The starting design is an antibody Fv, one heavy and one light variable domain, posed against a zinc-ribbon domain protein. Both the structures and the outcomes below come from computation: each candidate carries a predicted shift in binding, and nobody has measured one. Residues are numbered sequentially along each chain.

Target, zinc-ribbon domain protein: MFCFKCGAQLPDESMFCPKCGTKVQGDPVPASQTYTLTLDRASQVYVANPPIKVVIDGSIRLSVDNGKTEQVELAPGSHKIELAASFRSAKVDVDLQRDTLIRIGFSRLTGKLTTEVV

Starting design, heavy then light: VH: EVQLQQSGAELVRPGALVKLSCKASGFTISTRLMHWVKQRPEQGLEWIGWILSGMGARIYDPRFRGKASITADTSSNTAYLQLSSLTSEDAAVYYCATSEPVEEFYLEYWGQGTTLTVSA VL: DIQMTQSPSSLFASLGGKVTITCKASQDIENEVAWFQHKPGKGPRLLIHYASKLQPGIPSRFSGSGSGRDYSFSISNLEPEDIATYYCLQWSSLPTFGGGTKLEIK

Modelled complex:
Amino acid sequence: MFCFKCGAQLPDESMFCPKCGTKVQGDPVPASQTYTLTLDRASQVYVANPPIKVVIDGSIRLSVDNGKTEQVELAPGSHKIELAASFRSAKVDVDLQRDTLIRIGFSRLTGKLTTEVV
Amino acid sequence: EVQLQQSGAELVRPGALVKLSCKASGFTISTRLMHWVKQRPEQGLEWIGWILSGMGARIYDPRFRGKASITADTSSNTAYLQLSSLTSEDAAVYYCATSEPVEEFYLEYWGQGTTLTVSA
Amino acid sequence: DIQMTQSPSSLFASLGGKVTITCKASQDIENEVAWFQHKPGKGPRLLIHYASKLQPGIPSRFSGSGSGRDYSFSISNLEPEDIATYYCLQWSSLPTFGGGTKLEIK
Repeated sequence: MFCFKCGAQLPDESMFCPKCGTKVQGDPVPASQTYTLTLDRASQVYVANPPIKVVIDGSIRLSVDNGKTEQVELAPGSHKIELAASFRSAKVDVDLQRDTLIRIGFSRLTGKLTTEVV
Repeated sequence: EVQLQQSGAELVRPGALVKLSCKASGFTISTRLMHWVKQRPEQGLEWIGWILSGMGARIYDPRFRGKASITADTSSNTAYLQLSSLTSEDAAVYYCATSEPVEEFYLEYWGQGTTLTVSA
Repeated sequence: DIQMTQSPSSLFASLGGKVTITCKASQDIENEVAWFQHKPGKGPRLLIHYASKLQPGIPSRFSGSGSGRDYSFSISNLEPEDIATYYCLQWSSLPTFGGGTKLEIK
């Protein structure tokens, strides 16, 4: 098998990558044991409206356009969410114990990338 | 050598449920994204979603939420696509494909396709 | 989601000739585009990834180029086995395919 984070070749029974420490095999989670994380970006009027790039747990990538909503199903427990747009960034740690919505956008006052766990 | 072997053609009735399979060899499915793609003759290719079973993660195209369910069984090295409440619009060829989970999400290897026919 | 507009929808060409297919993305996709060959009864075959990188075992007569939103794919020295439908795919966001280009050789 190969580590999905760093690409190192691993024994097929490995739980963790010895090179980067990433958990390469987790507890099995059937479809009924996931929760939906929703990233909701309200429409905002800007000179430029770049997509917000999102990386979850270092490997799960998506982007959220202005006025759009994106969803991902994840295992219960802790997730690290990194968001970026141009020179703006934010990090959110979420303990996912139920379907959860995060509102994302830009502050009209400061221009900073904002997050609000609902 | 990476290979994806899909289950055989299915003939099902409207309103039924079907589960298509994709058995992988040459890699462990928990380490890569397993994608599903739909093709109708005049519609081209439509991406349905992927599963990263090693992380317990799934993403679907919004058009397929509530229609499609993607699962995996690491003991048999097999990914599954379940389609519910079948209609004539679900009649298509379905492909599984795989990609690396980091940096390069292009669908590198593909299965041979499974034809789904929906008839009364 | 990111729309991929592929042109043309069909092509006729001569053996030994050259064809060019284009895909235009609805936003900058930073070269995160791949090109596939699809023949009936088989799964699609990856030819080019990351706009211009040729997959191992694919002949050099296949090529890709582009940047930003505008991407091109070309086949030179056309051979009979090149009769297929060709698709672009972006993976900058959730994957989406172009509408496809059916290539026929007369």

The heavy chain supplies most of the contact. In its CDR-H2, W50 and A57 lie against the target's I60, I59 meets V72, and R58 forms a salt bridge with E73. M55 reaches F4 and D57, while G56 pairs backbone to backbone with A75. In CDR-H3, P101 and V102 cover F4, and F105 rests on R61. The light chain adds two hydrogen bonds from CDR-L3: S92 to K53 and S93 to S63. This design is the first parent; a candidate replaces it only when predicted to bind better.

### Heavy M55S with V102W

Both changes fall on heavy-chain residues that touch the target's F4. M55 in CDR-H2 also contacts D57, and V102 in CDR-H3 also contacts K5. M55S shortens a nonpolar side chain, while V102W puts a large aromatic one in place of a small one.

M55S with V102W vs. the parent: much weaker, by prediction. The model settles on no credible placement for this pair, so there are no new contacts to interpret. Nor can the loss be assigned to either change. The parent stands.

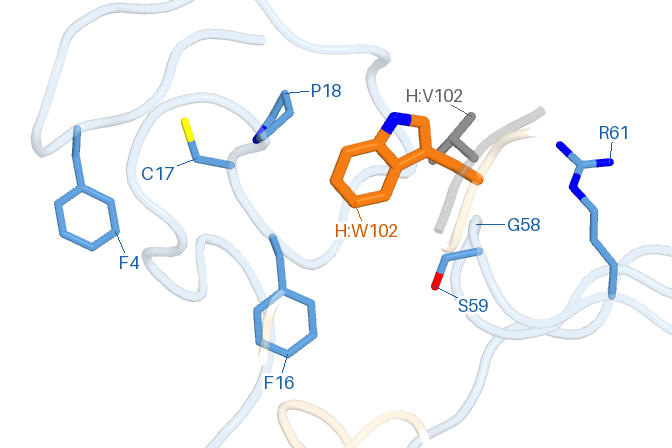
Heavy V102W near target residues F4, K5's neighbor S59, and R61, with the old side chain in gray, the new one in orange and the target in blue. Throughout, dashed lines are the polar contacts of just the one model drawn; the text goes by what most predictions agree on, which may be fewer bonds.

### Heavy T31E

T31 sits in CDR-H1 and rests against the target's M1. The change replaces a small polar residue with a longer, negatively charged one.

Binding to the target after T31E is predicted to be unchanged, tentatively. E31 finds no lasting partner. Elsewhere, heavy I59 gains L62, while M55 loses F4 and R58 loses A31. The M1 contact probably contributes little, since its loss carries no clear cost. The parent stands.

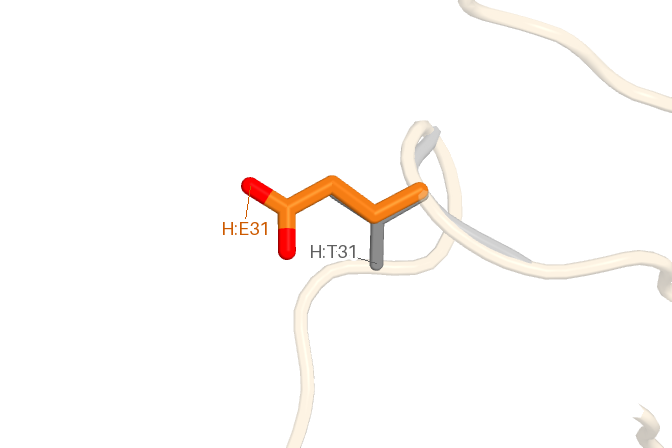
Heavy T31E, with no target residue close enough to be drawn.

### Heavy G56R

G56 lies in CDR-H2, where it has no side chain to offer and meets the target only through its backbone pairing with A75. Arginine adds a long, charged side chain.

If G56R is tested, it should come out ahead of the parent, on this prediction. R56 gives up the backbone pairing but lies against V29 and A75, and its side chain hydrogen-bonds to the backbone of P30. The likely gain is reach: a long side chain covers loop residues that glycine cannot. G56R is carried forward into the new parent.

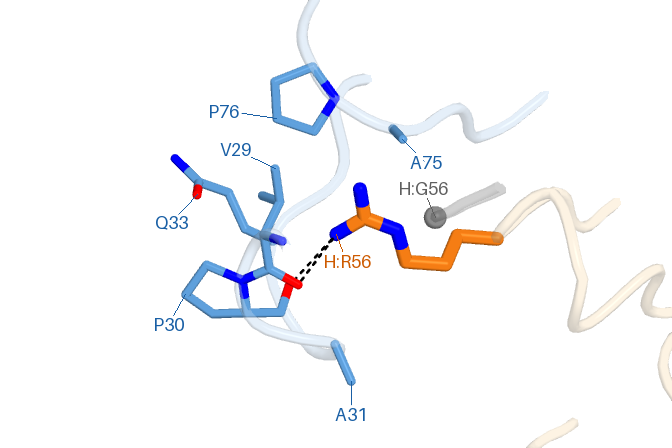
Heavy G56R beside target residues V29, P30 and A75.

### Heavy E104Q

E104 is a CDR-H3 residue with no lasting contact in the parent. The change removes its negative charge and keeps nearly the same size.

E104Q vs. the parent: predicted equivalent. Q104 makes no lasting contact either, which fits the flat result. The parent stands.

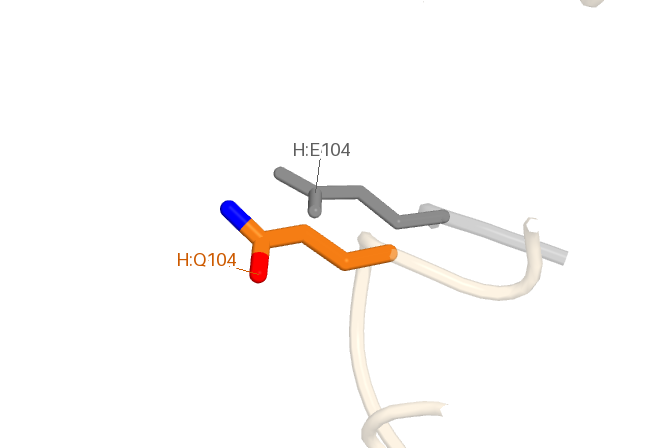
Heavy E104Q, with no target residue close enough to be drawn.

### Light S93H

S93, in CDR-L3, hydrogen-bonds to the target's S63. Histidine is larger, and its ring can both fill space and hydrogen-bond.

Binding to the target after S93H is predicted to be unchanged, tentatively. H93 lies against S63 and D65 and hydrogen-bonds to D65. The contacts grow without a predicted gain, and they do not explain why. The parent stands.

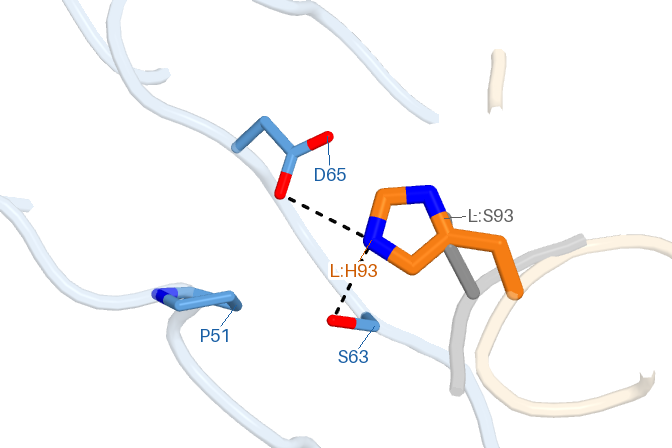
Light S93H beside target residues P51, S63 and D65.

### Light S92Q

S92 is the neighboring CDR-L3 residue, and in the parent it only brushes K53, R61 and S63. Glutamine keeps the polarity and adds length.

If S92Q is tested, it should come out level with the parent, as modelled. Q92 now rests on K53, and its backbone hydrogen-bonds to S63; heavy M55 also picks up S59. Extra polar length seems to bring little here. The parent stands.

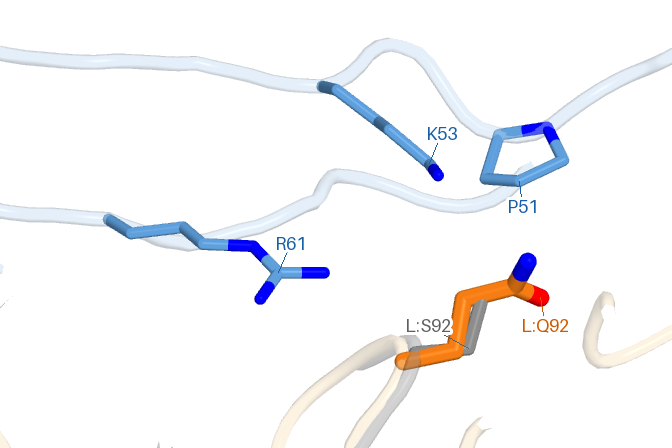
Light S92Q beside target residues P51, K53 and R61.

### Heavy S30N

S30, in CDR-H1, makes only marginal contact with the target's F4. Asparagine is slightly larger and still polar.

S30N vs. the parent: predicted equivalent. N30 holds no lasting contact, so a marginal touch is exchanged for none. This edge of the interface probably carries little weight. The parent stands.

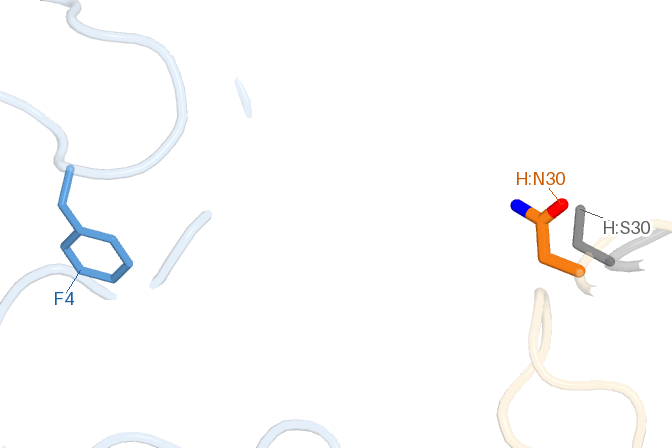
Heavy S30N near target residue F4.

### Heavy R58G

R58, in CDR-H2, meets E73 in three ways: backbone pairing, side-chain packing and a salt bridge. Glycine removes the side chain entirely.

Binding to the target after R58G is predicted to be reduced, tentatively. Only the backbone pairing with E73 survives. On the light chain, Q27 loses its hydrogen bond to D65 and S93 loses its own to S63. The simplest inference is that E73, a negative residue, is left without its positive partner. The parent stands.

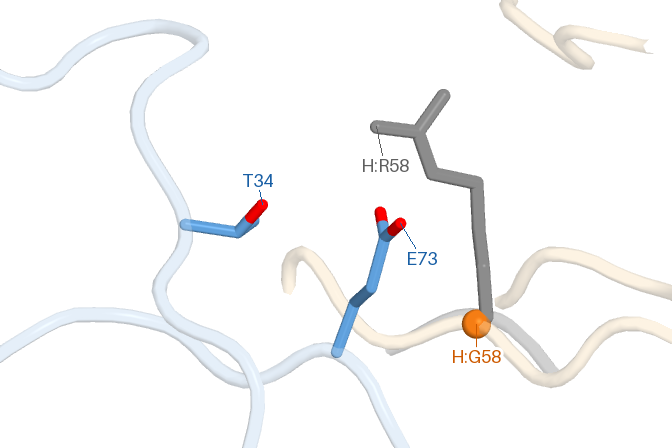
Heavy R58G beside target residues T34 and E73.

### Light S93L

The change returns to CDR-L3, where S93 hydrogen-bonds to S63. Leucine gives up that polar group for a larger, nonpolar side chain.

If S93L is tested, it should come out well ahead of the parent, on this prediction. L93 lies against P51, S63 and D65. Heavy V102 loses S59 and light E32 loses its salt bridge with R61, yet the predicted gain is large. Nonpolar contact with P51, which neither serine nor histidine makes here, is the likely reason. S93L is carried forward into the new parent.

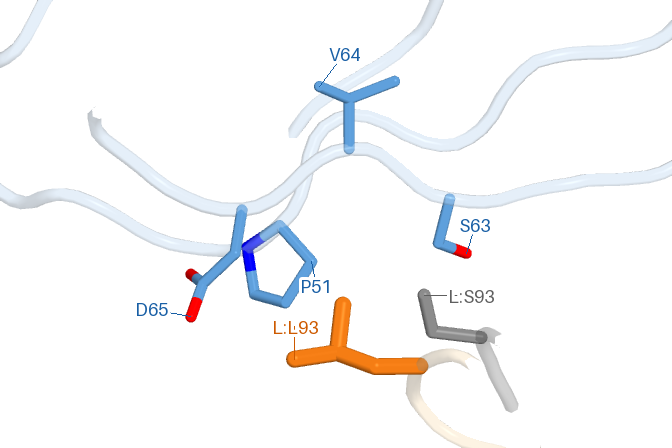
Light S93L beside target residues P51, S63 and D65.

### Heavy L52R with R58K

Both changes are in CDR-H2. L52 only grazes S59 and I60, and R58 holds E73 by backbone pairing, packing and a salt bridge. L52R introduces a charge; R58K keeps one on a different side chain.

L52R with R58K vs. the parent: much weaker, by prediction. R52 hydrogen-bonds to S59, and K58 keeps its pairing and packing with E73 but not the salt bridge. The whole pose shifts: heavy A57 loses I60, light L93 loses P51, and light E32 loses a salt bridge with K53, while V102 gains S59 and F105 gains R61. The missing salt bridge may matter, but the two changes cannot be separated. The parent stands.

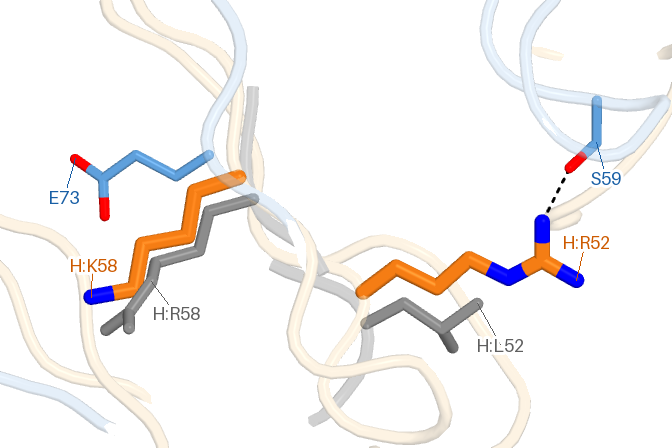
Heavy L52R and R58K beside target residues S59 and E73.

### Heavy E104Q with light S92I

E104Q returns on the current parent, where E104 now lies against R61. S92 hydrogen-bonds to S63 through its backbone, and isoleucine makes its side chain larger and nonpolar.

Binding to the target after E104Q with S92I is predicted to be improved, tentatively. Q104 stays against R61 and adds a side-chain hydrogen bond to that residue's backbone. I92 keeps the backbone bond to S63 and gains P51. Nonpolar contact with P51 may help again, though the pair shares the credit. Both changes are carried forward into the new parent.

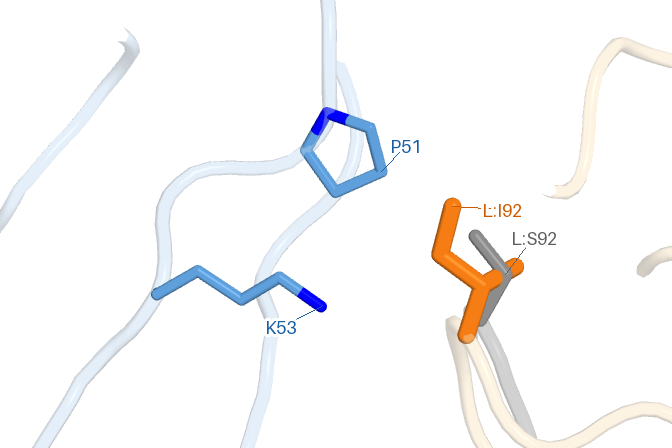
Light S92I beside target residues P51 and K53.

### Heavy T31G with L52Y

T31 has no lasting contact in the current parent, and L52 still only grazes S59 and I60. T31G strips a side chain from CDR-H1; L52Y puts an aromatic one in CDR-H2.

If T31G with L52Y is tested, it should come out level with the parent, as modelled. G31 touches nothing lasting, and Y52 grazes the same two residues as before. Little contact changes, and little is predicted to follow. The parent stands.

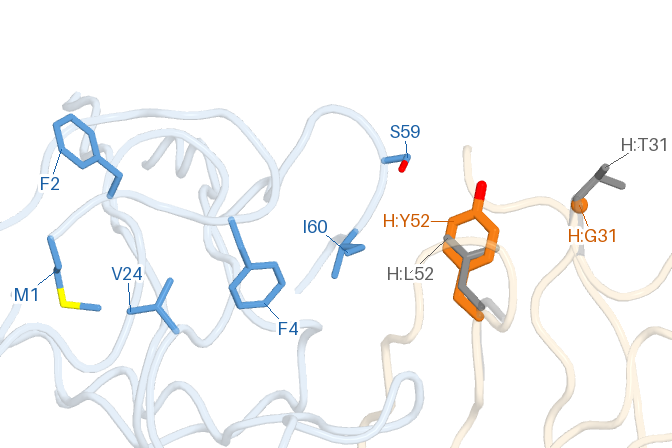
Heavy T31G and L52Y near target residues M1, F4, S59 and I60.

### Light L93S

This change restores the original serine at a position where L93 lies against P51, S63 and D65.

L93S vs. the parent: much weaker, by prediction. S93 touches L62 and S63 and hydrogen-bonds to S63, and light E30 and E32 gain salt bridges with K53 and R61. Against that, I92 loses P51 and heavy Q104 loses R61. Added polar contacts apparently do not repay the lost nonpolar surface. The parent stands.

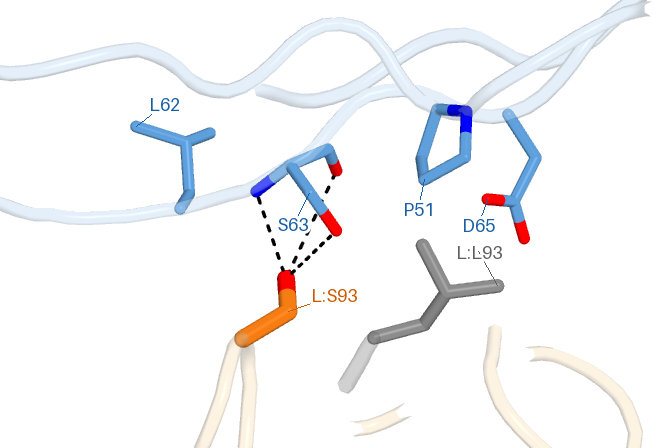
Light L93S beside target residues P51, L62, S63 and D65.

### Heavy R56Q with V102E

R56 now lies against A31 and A75, and V102 only grazes R61. R56Q removes a positive charge but keeps a fairly long side chain; V102E introduces a negative charge.

Binding to the target after R56Q with V102E is predicted to be unchanged, tentatively. Q56 keeps A75 but not A31, E102 still only grazes R61, and the backbone of P101 gains a hydrogen bond to R61. Length at 56 may matter more than charge, though the paired change leaves that open. The parent stands.

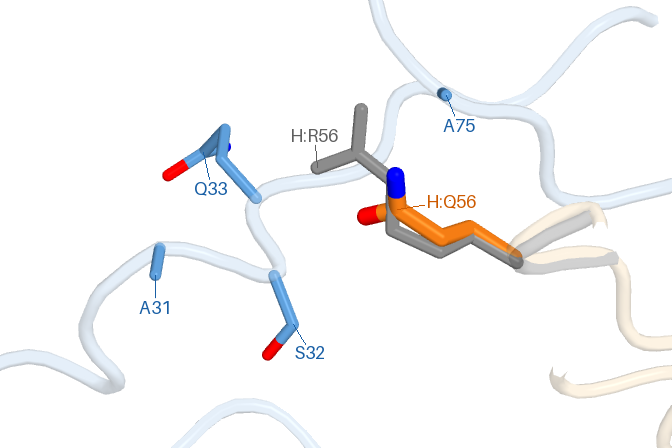
Heavy R56Q beside target residues A31 and A75.

### The final design

The last parent is the overall best. It differs from the start by heavy G56R and E104Q and light S92I and S93L. It is predicted to bind far better than the start, with a confident modelled interface, but whether it really binds is unknown.

Final design, heavy then light: VH: EVQLQQSGAELVRPGALVKLSCKASGFTISTRLMHWVKQRPEQGLEWIGWILSGMRARIYDPRFRGKASITADTSSNTAYLQLSSLTSEDAAVYYCATSEPVEQFYLEYWGQGTTLTVSA VL: DIQMTQSPSSLFASLGGKVTITCKASQDIENEVAWFQHKPGKGPRLLIHYASKLQPGIPSRFSGSGSGRDYSFSISNLEPEDIATYYCLQWILLPTFGGGTKLEIK

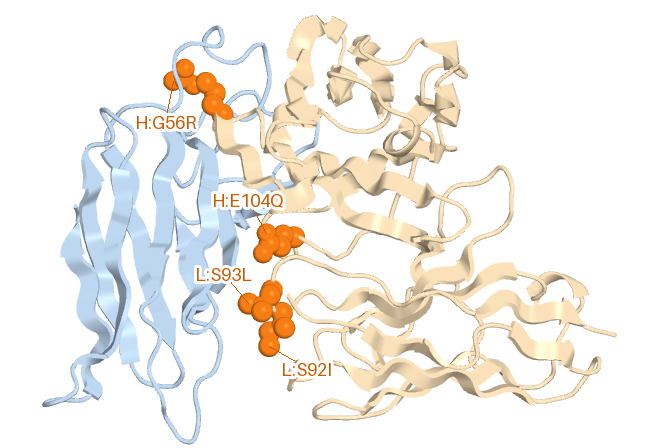
The whole final complex, target in pale blue and binder in pale orange, with the side chains that differ from the start as orange spheres.

### What this target wants from a binder

The predictions favor a heavy chain that lays CDR-H2 along the target and a light chain that closes over P51. Light 93 gives the clearest lesson: it wants a nonpolar side chain such as leucine, which gains strongly over serine and loses strongly when reversed, while histidine only matches serine. Light 92 seems to favor isoleucine for the same surface, but that gain is shared with heavy E104Q, which is neutral alone on an earlier parent.

Heavy 58 wants arginine opposite E73. Glycine is predicted to cost binding, and lysine fails in a pair that leaves its own share unclear. Heavy 56 favors a long side chain over glycine, and glutamine may serve as well as arginine. Heavy W50 and A57, both against I60, remain unchanged throughout, so their importance is untested.

Heavy 30 and 31 tolerate change and offer little to gain. The predictions advise against trading the nonpolar contact at light 93 for polar ones, removing the charge that faces E73, or combining M55S with V102W, although the fault within that pair is unresolved.